The starting design was a 94-residue helical minibinder that sat against the KH-like domain of the GTPase Der from Clostridium botulinum, mainly through its third and fifth helices. All structures and changes in binding described here were predicted by computer, not measured.

Target sequence: KRVKTGVLNDVISQAIMMKEPPIVGTKRLKIYYVTQIGTKPPTFIFFVNDPACIHFSYQRYLENQLRENFDFQGTGIKSEFRERK

Starting binder sequence: SEEDRLDAIAERFLNGEISQEEFLRLIRENGVRTKHQIGTFIAGQVEDLLWDGEKRKARRLKRKGRRLVREAFPDSPEFIDLFDDILEFFDEER

Co-folded model of the target and the binder:
């Protein structure tokens, strides 16, 4: 199942508004864009300021938001984080 | 639907049937209003074309999108750079 990028980014933007990423070290994760690169399993790439800023619990939060909004129930989701810069 | 209307507007822009100014006006009427929304929409349309195997159309829309962002948002160099990085990522993955 492929999710259209516009809807995907709207959902992630709303998720960030509901629960802001935590500070890790001296940085807060900033997500610029999300795209889907795979469907079996659903695989998403997040363009971020620093992949080292991702906390496992926040990654799980984002994946749960994707599951809830796009009906990926019972499906493993892969998330990858790519540095912009 | 609203999604269908946006897809049609993007195709008209891609084909040169509507101007950049008209494109921006039409997508605004359909909820695509902020700088980030506009960039995300155009990037998503390019990505949709790539998923459909329409590489020539995707390259053309990519070129038109880069021009649009530079002309419409000249005071936002960080956004212009972000948009270019996203589009370049598609070249690596698609």
């Amino acid at each position: 199942k492929r999710v259209k990028t516009g809807v995907l980014n709207d959902v992630i933007s709303q998720a960030i508004m509901m629960k802001e990423p935590p500070i890790v070290g001296t940085k807060r994760l900033k997500i610029y864009y999300v795209t889907q690169i795979g469907t079996k399993p659903p695989t998403f790439i997040f363009f971020v300021n620093d992949p080292a800023c991702i906390h496992f619990s926040y990654q799980r939060y984002l994946e749960n938001q994707l599951r809830e909004n796009f009906d990926f129930q019972g499906t493993g989701i892969k998330s990858e984080f790519r540095e912009r810069k | 639907s609203e999604e269908d209307r946006l897809d049609a507007i993007a195709e008209r822009f891609l084909n040169g049937e509507i101007s950049q100014e008209e494109f921006l006006r039409l997508i605004r009427e359909n909820g695509v209003r902020t700088k980030h929304q506009i960039g995300t929409f155009i990037a998503g349309q390019v990505e949709d074309l790539l998923w459909d195997g329409e590489k020539r159309k995707a390259r053309r829309l990519k070129r038109k999108g880069r021009r649009l962002v530079r002309e419409a948002f000249p005071d936002s160099p960080e956004f212009i750079d972000l948009f270019d990085d996203i589009l370049e990522f598609f070249d690596e993955e698609r």

On binder helix 3, T40 and A43 lay against target Y33, E47 hydrogen-bonded to target T5 and T35, and D48 paired with target R2 and K4. Helix 5 covered the target's strands with L82, I86, F89 and F90, while its acidic residues formed salt bridges with target R82 and R84. From helix 1, E3 and D7 reached target K4. Each trial mutated the best design so far, called the parent sequence.

## Trial 1: F89Y

The binder mutation F89Y was predicted to be neutral. Like phenylalanine, tyrosine on helix 5 rested against target I37, I45, F47 and R82, although it lost contact with T35. The extra hydroxyl appeared to be tolerated without adding anything, and F89 stayed.

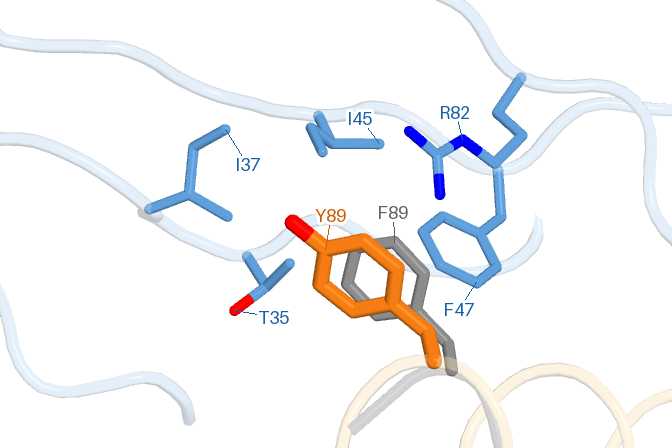
F89Y beside target T35, I37, I45, F47 and R82, with the old side chain in gray, the new one in orange and target residues in blue. These views use one predicted model apiece and draw its polar contacts as dashes; only those that persist from model to model count as bonds in the text.

## Trial 2: E47D

With E47D on helix 3, predicted affinity increased greatly. The shorter acid kept the hydrogen bond to target T5 and gave up the one to target T35, which bonded to binder R94 instead. Target Y33 gained contact with binder L82 and lost it with T40 and A43. Removing one methylene may have let the interface settle differently, though no single contact explains the size of the gain. E47D entered the parent sequence.

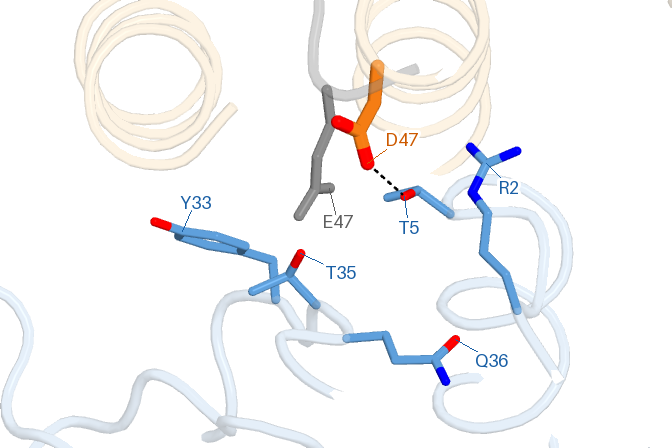
E47D with target R2, T5, Y33, T35 and Q36.

## Trial 3: D85S

Predicted affinity was lower with D85S. Aspartate on helix 5 had formed a salt bridge with target R84, whereas the small, uncharged serine hardly reached it. Binder L82 also lost contact with target Y33. The missing charge pair was the likely cost, and D85 was retained.

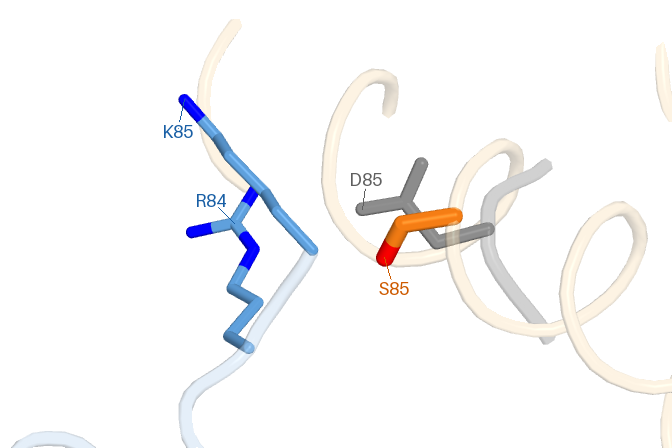
D85S near target R84 and K85.

## Trial 4: E3H, Q37R and D85Y

Together, E3H, Q37R and D85Y were predicted to be deleterious. Binder H3 still touched target V7, and R37 made a salt bridge with target D10, which glutamine had only grazed. Binder Y85 lay against target F47 and R84 but could not pair with the arginine's charge. The new contacts apparently did not repay the losses, though this trial alone could not single out one mutation. None was kept.

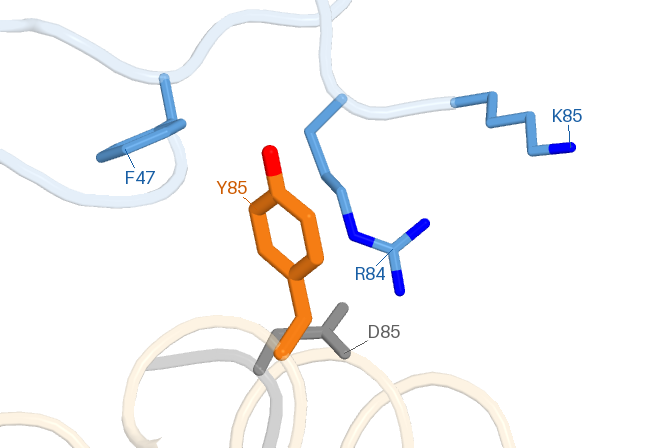
D85Y among target F47, R84 and K85.

## Trial 5: D85E

D85E left predicted affinity essentially unchanged. Glutamate preserved the salt bridge with target R84, and its longer chain lay along target R84 and K85. Set beside the serine result, this suggested that charge mattered more here than exact length. The parent sequence kept D85.

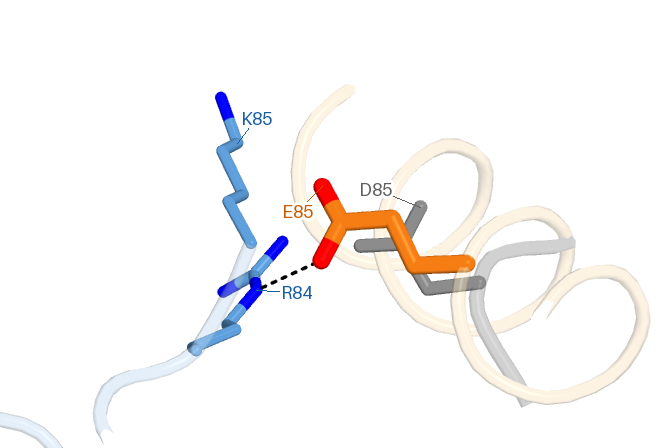
D85E next to target R84 and K85.

## Trial 6: D47L

Predicted affinity decreased sharply with D47L. Aspartate had hydrogen-bonded to target T5, but the leucine variant could not be placed reliably on the target, so its contacts are unknown. Leucine branches much as aspartate does, yet its side chain cannot form hydrogen bonds, which plausibly made it a poor match for this polar spot. It was discarded.

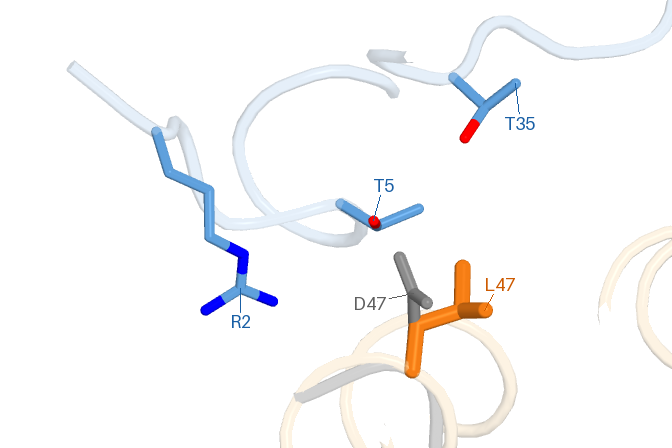
D47L, with the variant superimposed on the earlier design's pose, near target R2, T5 and T35.

## Trial 7: D48N, D85P and I86Q

The combination of D48N, D85P and I86Q was predicted to be strongly deleterious. Binder N48 made a hydrogen bond to target R2 in place of a salt bridge, and P85 touched target F47 instead of pairing with R84. Binder Q86 stayed against target Y33 and added a hydrogen bond, while F89 lost contact with target T35 and F47. Lost charges, a proline within a helix and a polar group at a hydrophobic position could all have contributed. The parent sequence stood.

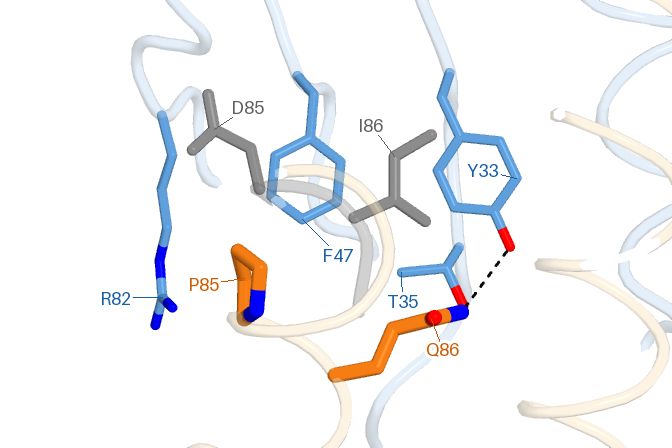
D85P and I86Q, with the old binder superimposed on the new pose, beside target Y33, T35, F47 and R82.

## Trial 8: D85Y

On its own, D85Y lowered predicted affinity. As in trial 4, the ring lay against target F47 and R84 at the expense of the salt bridge. Gains elsewhere, including a salt bridge from binder D52 to target R2, did not compensate. This mutation could therefore have accounted for the earlier decrease, and it was again left out.

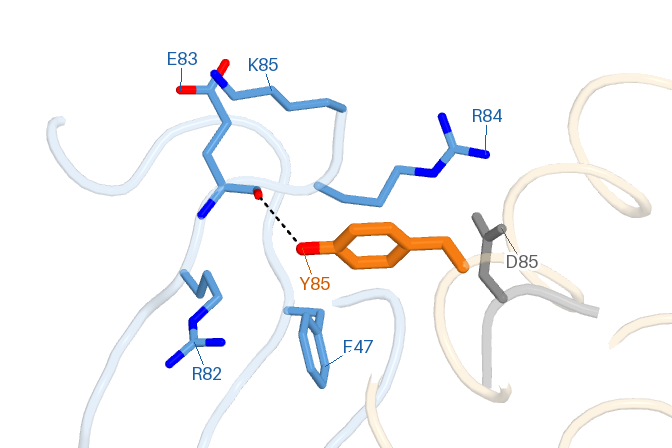
D85Y with target F47, R82, E83, R84 and K85.

## Trial 9: I86T, E88R and R94K

Predicted affinity was much lower with I86T, E88R and R94K. Binder T86 still met target Y33, but offered less hydrophobic surface. Reversing the charge at binder position 88 removed a salt bridge with target K85. In the binder's terminal loop, K94 kept the hydrogen bond to the backbone of target Q36 but lost the one to T35. These effects could not be separated, and all three mutations were dropped.

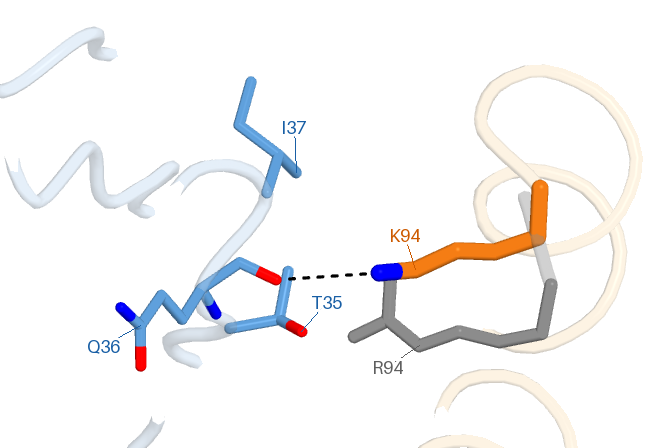
R94K beside target T35, Q36 and I37.

## Trial 10: T40H, D47W and I86Y

Introducing T40H, D47W and I86Y caused a large decrease in predicted affinity. The original residues had contacted target N9, T5 and Y33, respectively, whereas the variant had no dependable bound arrangement. Three bulkier side chains may have crowded the interface, and trial 6 had shown that replacing D47 alone could be very costly. The parent sequence was unchanged.

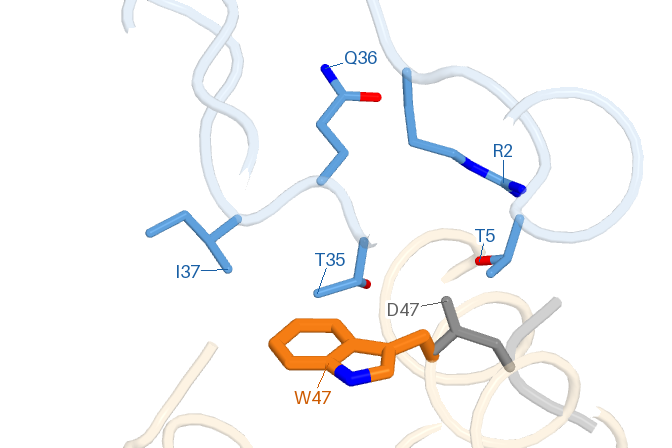
D47W with target R2, T5, T35, Q36 and I37.

## Trial 11: G44A

G44A was predicted to be strongly beneficial. Glycine on helix 3 had only brushed target T5 and G6, while the alanine methyl rested against T5. Binder T40 and A43 regained contact with target Y33, and A43 added a backbone hydrogen bond to it, although some contacts disappeared, including the bond from binder D47 to target T5. Alanine probably filled a small gap, and it may also have steadied the helix. G44A was carried forward.

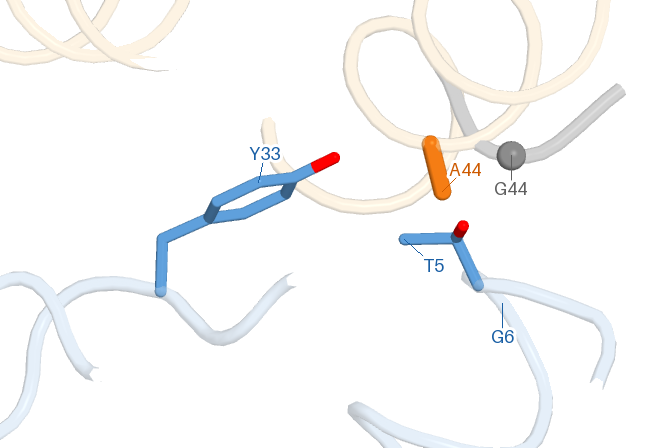
G44A near target T5, G6 and Y33.

## Trial 12: E3F

With E3F on helix 1, predicted affinity decreased greatly. Glutamate had touched target V7, and phenylalanine reached both V7 and D10. Farther away, binder A43 and D47 lost hydrogen bonds to target Y33, and D47 replaced D48 in bonding to target T5. The local contacts did not explain the decrease, which may have reflected this rearrangement along helix 3. The variant was set aside.

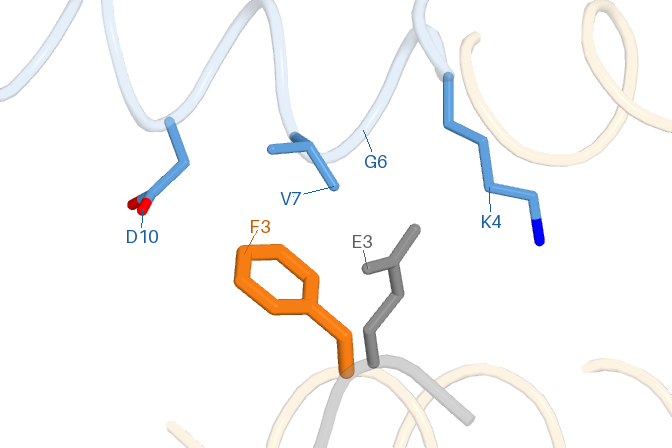
E3F with target K4, G6, V7 and D10.

## Trial 13: E2R, E3F and E93I

Predicted affinity was higher when E2R, E3F and E93I came together. Binder position 2, previously without a stable contact, now formed a salt bridge with target D10, while F3 again lay against target V7 and D10. Binder I93 gave up a salt bridge with target R82 but covered target I37 as well as I45, and binder E92 took over the pairing with R82.

Since E3F alone had been strongly deleterious in the predictions, one or both companions presumably offset its cost or altered its fit. All three joined the parent sequence.

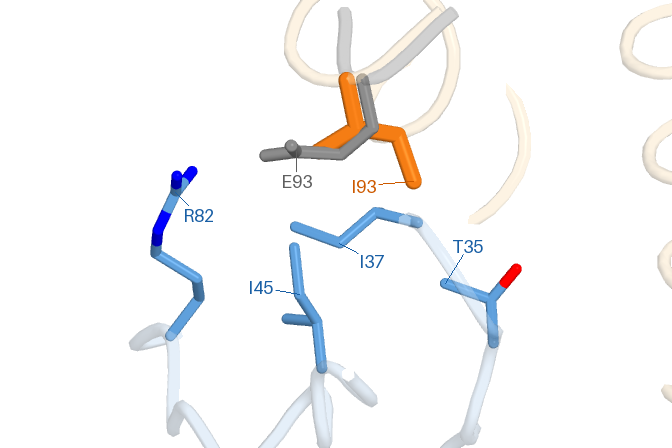
E93I among target T35, I37, I45 and R82.

## Trial 14: L82P

L82P was predicted to be highly deleterious. Leucine had lain against target Y32 and R84, and proline kept only the R84 contact. Binder D47 also lost contact with target Y33, and D85 with target F47. Proline has less reach and lacks the amide hydrogen used in helical bonding, so it may have both uncovered Y32 and distorted helix 5. L82 stayed.

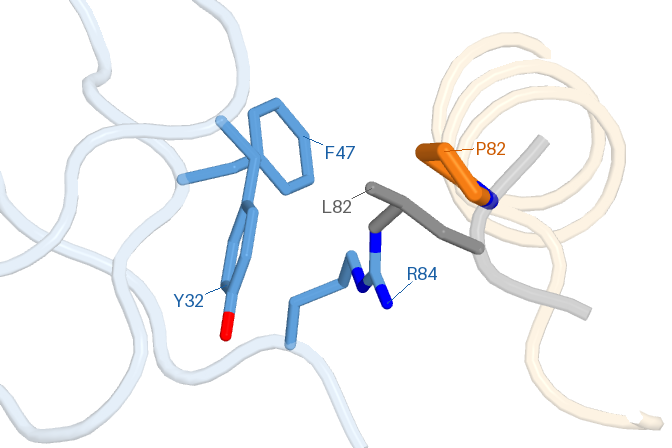
L82P beside target Y32, F47 and R84.

## Trial 15: D47G

Predicted affinity decreased with D47G. In this parent sequence, aspartate touched target T5 and hydrogen-bonded to target Y33 and T35, whereas glycine scarcely met T5. Binder R94 also lost its bonds to target T35 and Q36. The aspartate seemed to support a wider polar network, and it was retained.

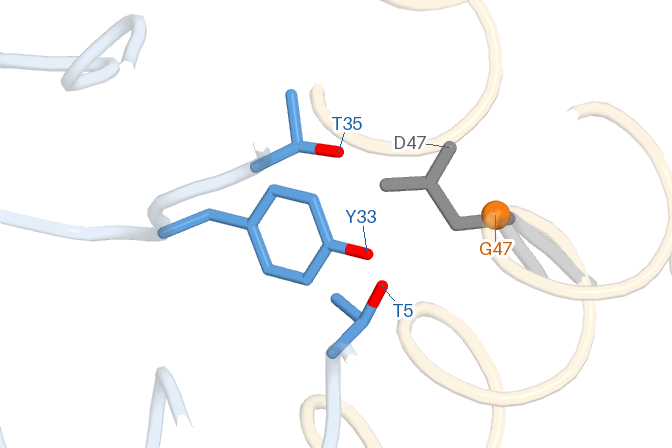
D47G near target T5, Y33 and T35.

## Trial 16: F89I

Predicted affinity was about the same with F89I. Phenylalanine had contacted target I45, F47 and R82, while isoleucine reached only F47. A hydrophobic side chain against F47 may have been sufficient, with no need for a ring. The parent sequence kept F89.

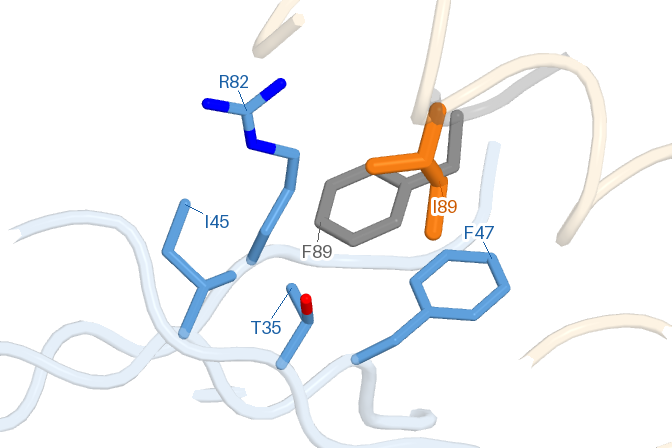
F89I with target T35, I45, F47 and R82.

## The resulting design

The best design came from trial 13 and carried E2R, E3F, G44A, E47D and E93I. Its predicted affinity was much higher than that of the starting design, and its interface was modelled with confidence.

Final binder sequence: SRFDRLDAIAERFLNGEISQEEFLRLIRENGVRTKHQIGTFIAAQVDDLLWDGEKRKARRLKRKGRRLVREAFPDSPEFIDLFDDILEFFDEIR

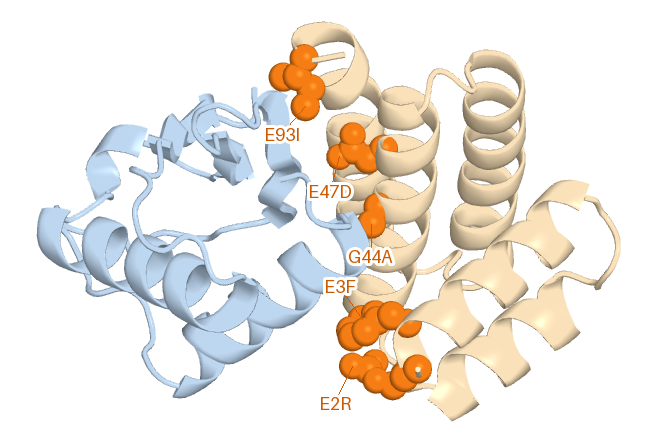
The whole final complex, with the target in pale blue, the binder in pale orange and the side chains that differ from the start as orange spheres.

The predictions favored compact side chains where binder helix 3 met target T5, Y33 and T35. Alanine at position 44 and aspartate at 47 gave the clearest gains, and nearby D48 and D52 paired with target R2. On helix 5, they favored leucine at 82 and an acid of either length at 85, facing target R84. Hydrophobic residues at binder positions 86, 89, 90 and 93 covered the target's strands, with 89 accepting phenylalanine, tyrosine or isoleucine. Binder R2, F3 and I93 were supported only as a set.

The changes to avoid, by these predictions, were leucine or glycine at binder position 47, loss of the charge at 85, proline in helix 5, phenylalanine at 3 on its own, and several bulky replacements at once in the middle of the interface.